The target is a bacterial tRNA synthetase RNA-binding protein, possibly a single domain of it.

Target sequence: MTVAPASVRVDAWLWAVRVFKTRSAATAACRAGHVKIDGTSVKAAQPVRPGQRVTVRRPGHEQVLEVVQLLTKRVGAPVAAAAYVDHSPPPPPALHAAVPRRDRGAGRPTKKDRREMDRLRGL

The starting design is a helical minibinder of 89 residues: MRLYRRLLRRLRRASPRRAVRLATRFERRYGREHPAFRVDYINAMRSLERSVAAYGPGSLLAALRDFKRRIIAFLEESIRLHDEHHHDQ

In silico complex, binder last:
């Protein structure tokens, strides 16, 4: 495994992966107690490591990000999103009359859904 | 980065269903050497599964198009960053 040895502060990392628009917003969120690493509220200077879960509390939802890559500089959104595995609860879907919804509780794959995904992958 | 360019060219010509197969084979074959691609693939597959679960099989084609678009965007940005880094030398 190729690992960058430099530590990265959680506030810098959250900014680098584009969770916060600015570095100061990320720092403020840490100081306000909205950021946890592995379930524990952290100071902005707390370093992050691959494998840790960073939780960011938002109005009405939360983001749950499993750290994969330490970034020290801000990158474009598609690459930034590849620095973590996204475990966040899905956002409320945009309603559109032309797309039927499944039953209440949708969003959890069934055995049938898993078989379909396997067929698409060619498994 | 040659592998990313080759995959990108194939994905651009591929149907959305074929794009899932292409990305899956690439991840299985090269995922250990390309951990960023592996993560993008995992996130893209999670999103595809969640969309179908939330909206049923009628949403499959739209979700597959989103999958393809996401992988292409990742490859394009990765190639751009690689080229920018070598340009600075």

At the outset, binder helices 3 and 4 meet a site that includes target V68, P78, V79, A82 and V85, along with nearby backbone groups. Helices 2, 3 and 4 also reach the target's C-terminal region, including M117, L120, R121 and L123. Every structure and binding outcome described here is a computational prediction rather than a measurement. Each mutant is made from, and compared with, the best design so far, called the reference.

## Mutant 1

Problem: What does R28H do in binder helix 2?

Solution: Predicted binding is essentially unchanged. Binder R28 rests against target L123, whereas histidine finds no lasting partner. Contacts with target L120, R121 and V75 also disappear, suggesting that they contribute little. The starting design remains the reference.

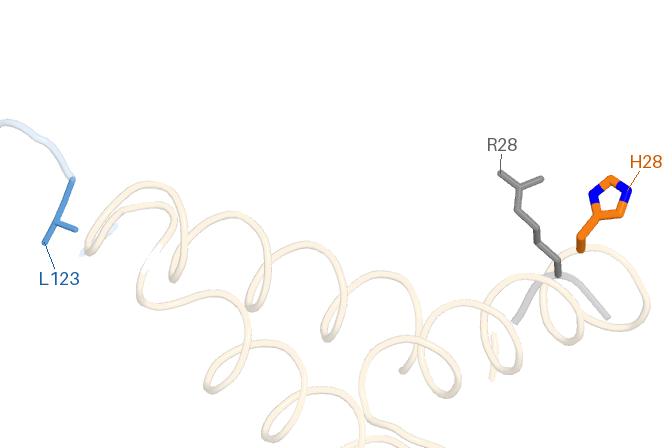
R28H beside target L123, with the old side chain gray, the new one orange and target residues blue. The close-ups each come from a single predicted structure, whose polar contacts are dashed; some don't hold up in repeat predictions, and the text doesn't count them.

## Mutant 2

Problem: How does D40M+Y41V in helix 3 fare?

Solution: It ranks about level with the reference and is not kept. Binder D40 only grazes target P78 and A82, while methionine packs against A82. Valine gives up binder Y41's faint contact with target R121. The binder shifts and loses other contacts with L120 and R121, so gains and losses may cancel.

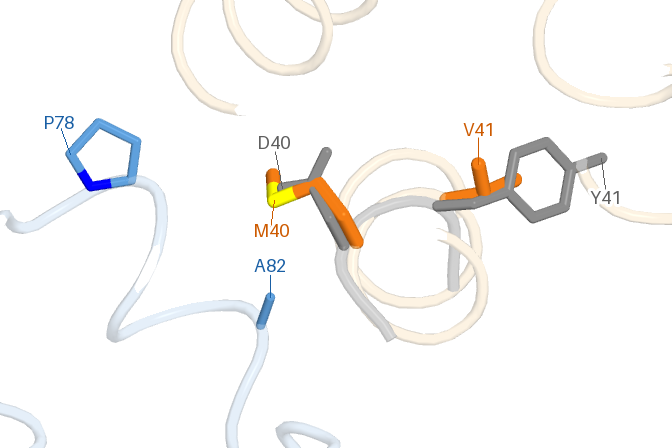
D40M+Y41V near target P78 and A82, with the old binder overlaid on the new pose.

## Mutant 3

Problem: What happens with D40M+A54Q, both in helix 3?

Solution: The ranking hardly moves, and the reference stays. Here methionine, like aspartate, only skims target P78 and A82. Binder position 54 remains in marginal contact around target A106 and G107. Losses elsewhere, including binder R50's hydrogen bond to target S88, carry no evident net cost.

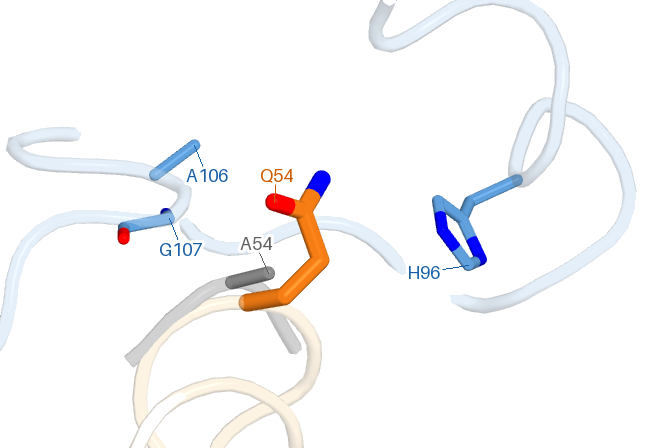
A54Q with target H96, A106 and G107.

## Mutant 4

Problem: How does R21W in helix 2 compare?

Solution: It performs much like the reference in silico and is set aside. Arginine brushes target L120 and R121, whereas tryptophan lies against L123. The pose shifts and contacts with target L120, R121 and V99 lapse, perhaps offsetting the new packing.

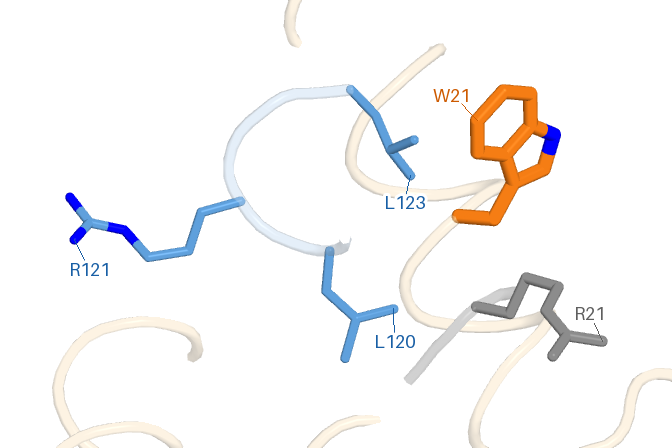
R21W with target L120, R121 and L123.

## Mutant 5

Problem: What follows from F74L+E77P in helix 4?

Solution: Predicted binding is greatly reduced. In the reference, binder F74 covers target P78, V79 and A82, while E77 hydrogen-bonds to the G76 backbone and packs against G76, P78 and V79. The mutant cannot be placed reliably. Proline may disrupt the helix and leucine may cover less surface, but their effects cannot be separated.

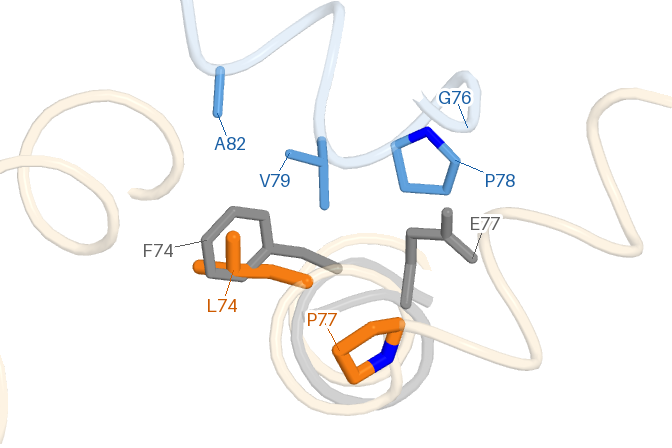
F74L+E77P overlaid on the earlier pose, with target G76, P78, V79 and A82.

## Mutant 6

Problem: Where does D40I+M45K in helix 3 rank?

Solution: It ranks far higher and becomes the reference. Isoleucine packs against target A81 and A82, where aspartate only grazed the surface. Replacing a charge with a hydrocarbon plausibly suits these alanines. Binder M45 leaned on target R121, whereas lysine contacts L123 and hydrogen-bonds to its backbone.

The pose shifts, adding contacts from binder N43, L48 and A54 to target V85, L120 and P90, respectively, while helix 2 loses contacts with L120 and R121. Neither substitution can take sole credit.

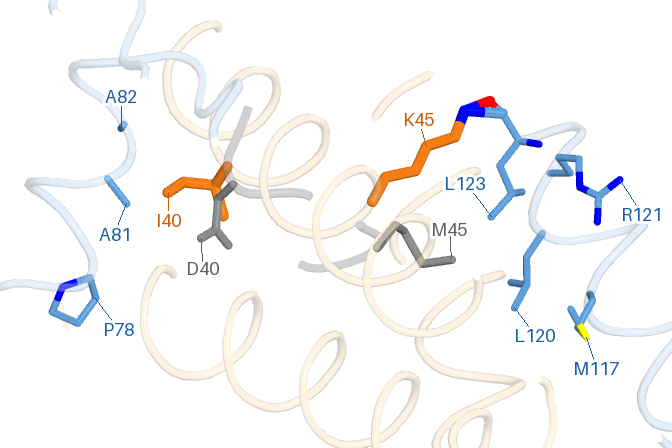
D40I+M45K with target P78, A81, A82, M117, L120, R121 and L123.

## Mutant 7

Problem: What is the effect of V39T+I40L in helix 3?

Solution: The mutant underperforms heavily in silico. Binder V39 touches target V68 and A82; threonine keeps A82 but trades V68 for Y84 and V85. Leucine retains isoleucine's partners, A81 and A82. Elsewhere, binder F74 gains target A82, while contacts with L120 and P90 are lost. A hydroxyl in nonpolar surroundings, or leucine's different branching, may be responsible.

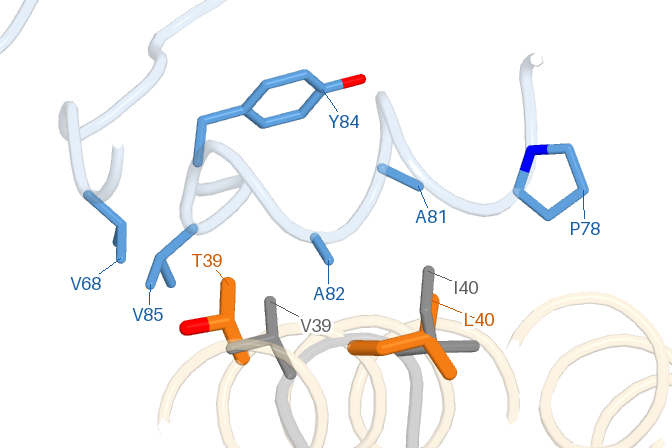
V39T+I40L with target V68, P78, A81, A82, Y84 and V85.

## Mutant 8

Problem: What does V39A do in helix 3?

Solution: Predicted binding is greatly improved, making this the new reference. Alanine still touches target V68 and A82. Binder I42, N43 and F74 gain packing against target V85, D86 and A82, respectively, although A54 leaves P90. The smaller side chain probably lets its neighbours settle closer.

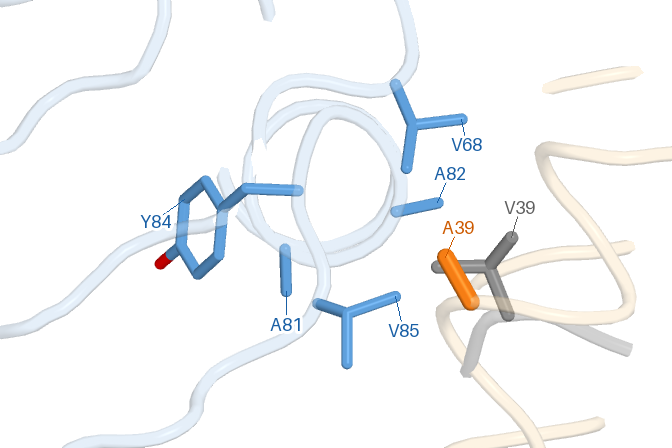
V39A with target V68, A81, A82, Y84 and V85.

## Mutant 9

Problem: How does A39W+I42L in helix 3 fare?

Solution: It ranks far lower. Binder A39 sits against target V68 and A82, and I42 against V85, but the mutant has no dependable pose. Tryptophan is probably too bulky here, though leucine may contribute.

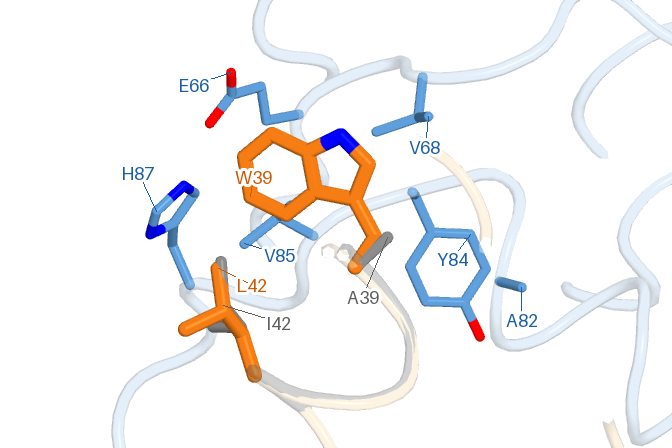
A39W+I42L overlaid on the earlier pose, with target residues including V68, A82 and V85.

## Mutant 10

Problem: What happens with A39G in helix 3?

Solution: Predicted binding is sharply reduced. Glycine removes the methyl group that meets target V68 and A82, and the binder's placement becomes uncertain. Both lost packing and glycine's weak tendency to form helices could matter.

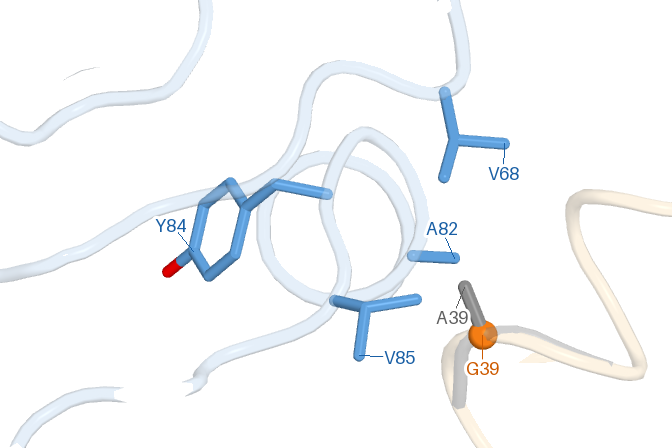
A39G overlaid on the earlier pose, with target V68, A82, Y84 and V85.

## Mutant 11

Problem: How does R46Y in helix 3 compare?

Solution: The reference outperforms it by a wide margin in silico. Binder R46 hydrogen-bonds to the backbone of target D86, whereas tyrosine bonds to that of S88. Binder N43 also loses its packing against D86. The rigid ring may unsettle the fit along this segment.

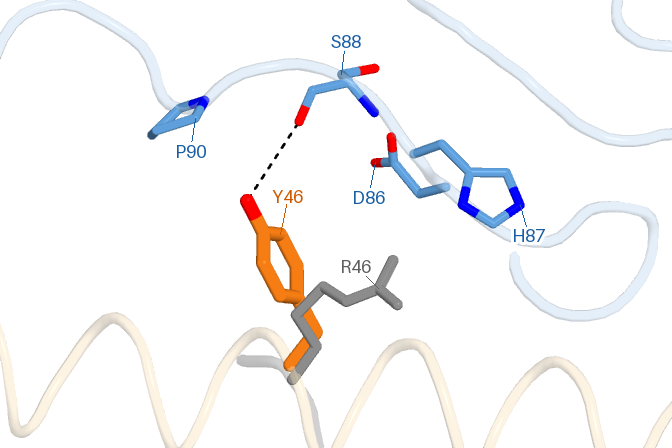
R46Y with target D86, H87, S88 and P90.

## Mutant 12

Problem: Where does P35V+I42N in helix 3 rank?

Solution: It ranks much lower. Valine turns binder P35's glancing contact with target V68 into packing. However, asparagine loses I42's contact with target V85, and binder N43 no longer packs against D86. Losing a nonpolar partner for V85 is a plausible cause, but is not tested alone.

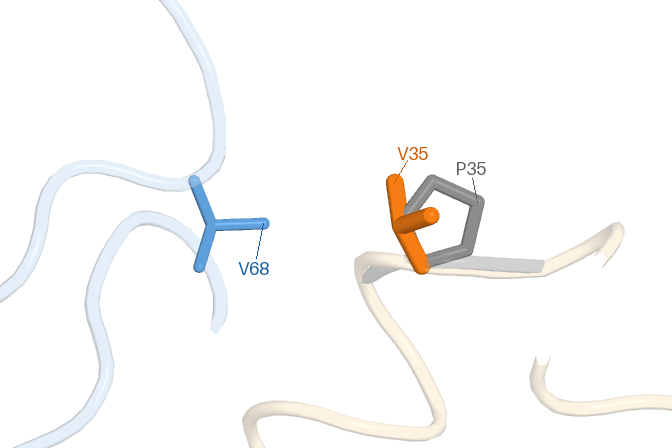
P35V beside target V68, with the old binder overlaid on the new pose.

## Mutant 13

Problem: What follows from I40E+A73F, in helices 3 and 4?

Solution: Predicted binding is strongly reduced. Binder I40 normally meets target A81 and A82, and A73 meets P78; the mutant yields no trustworthy arrangement. Glutamate may bring charge against a nonpolar surface, phenylalanine may crowd P78, or both.

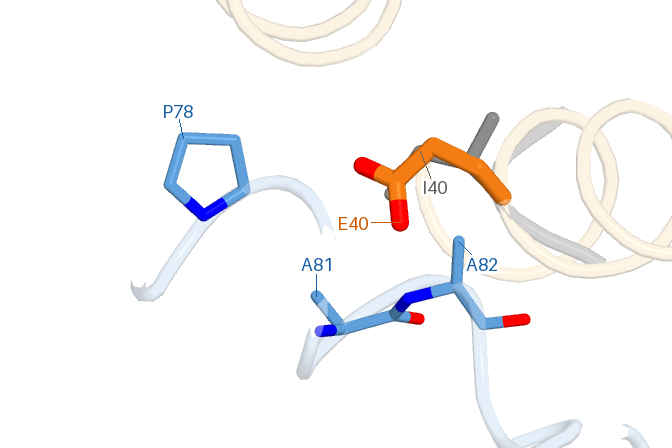
I40E overlaid on the earlier pose, with target P78, A81 and A82.

## Mutant 14

Problem: What is the effect of R46Q in helix 3?

Solution: Predicted binding is about the same, so arginine stays. Glutamine preserves the hydrogen bond to the target D86 backbone. Together with the tyrosine result, this suggests that reaching D86 matters more than carrying a positive charge.

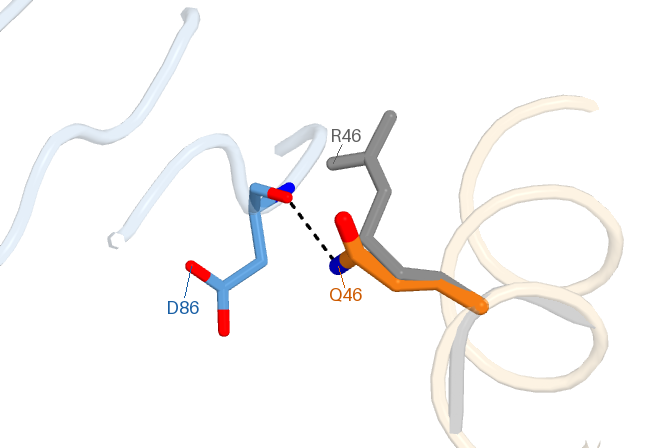
R46Q beside target D86, with the old binder overlaid on the new pose.

## Mutant 15

Problem: What does L81Y do in helix 4?

Solution: It underperforms the reference in silico. Binder L81 rests on target V79, while tyrosine makes no persistent contact. Losing this hydrophobic pairing probably explains the decline.

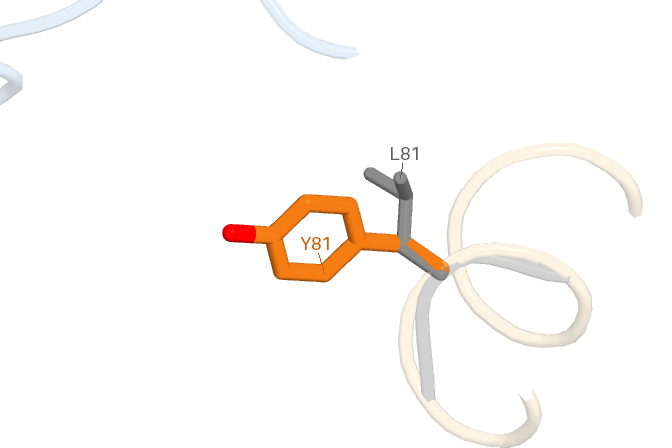
L81Y with the old binder overlaid on the new pose and no target residue near enough to draw.

## Mutant 16

Problem: How does A39V+Y55H in helix 3 fare?

Solution: This pair ranks far lower. Valine keeps target V68 and A82 as partners, but binder I42 and N43 lose their packing against V85 and D86. Neither residue at binder position 55 holds a stable contact. The reversal of mutant 8 points to valine, without excluding an effect of histidine.

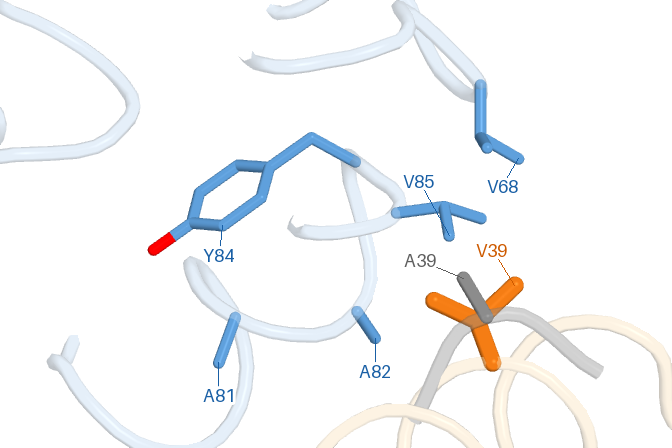
A39V with target V68, A81, A82, Y84 and V85.

## Mutant 17

Problem: What happens with N43Q+F74M, in helices 3 and 4?

Solution: A large reduction in predicted binding follows. Binder N43 hydrogen-bonds to the backbone of target A81, Y84 and D86, while F74 lies against A82. No reliable pose emerges for the mutant. Glutamine's extra length may spoil the bonding geometry, and losing the aromatic ring may also matter.

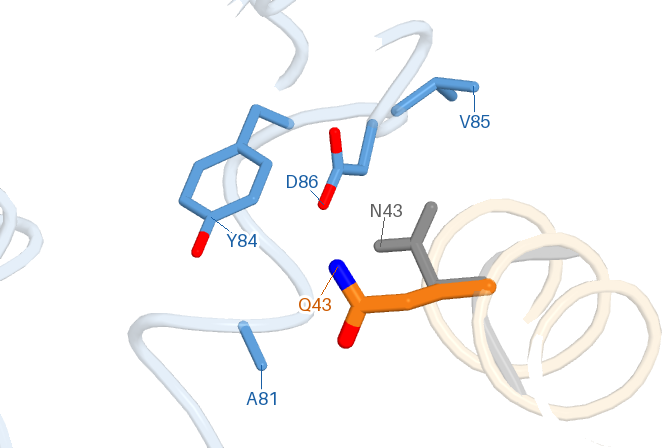
N43Q overlaid on the earlier pose, with target A81, Y84, V85 and D86.

## What the predictions favor

The best design is mutant 8, which carries V39A+D40I+M45K. It ranks far higher than the start and has a confidently predicted interface.

Final sequence: MRLYRRLLRRLRRASPRRAVRLATRFERRYGREHPAFRAIYINAKRSLERSVAAYGPGSLLAALRDFKRRIIAFLEESIRLHDEHHHDQ

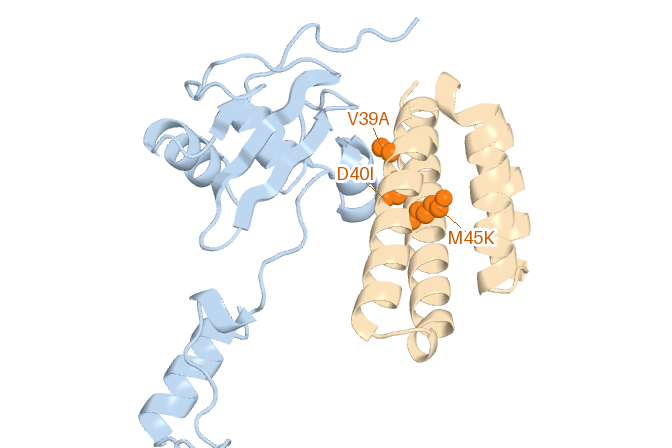
The final complex, with the target pale blue, the binder pale orange and side chains that differ from the start as orange spheres.

On binder helix 3, the predictions favor closely fitted nonpolar side chains: alanine at 39 against target V68 and A82, isoleucine at 40 against A81 and A82, and isoleucine at 42 against V85. Hydrophobicity alone seems insufficient at 40, since mutants carrying methionine or leucine bring no gain. Binder K45 arrives with I40 but is absent from the final interface, so its role is unresolved.

Further along, the predictions favor polar side chains that bond to the target backbone: N43 to A81, Y84 and D86, arginine or glutamine at 46 to D86, and R50 to S88. On helix 4, binder A73, F74, E77 and L81 supply packing over target P78, V79 and A82.

Single substitutions argue against glycine or valine at binder position 39 and tyrosine at 46 or 81. Paired substitutions suggest, less certainly, avoiding bulk at 39 or 73, polarity at 39 or 42, negative charge at 40, a longer side chain at 43, loss of the ring at 74 and proline at 77.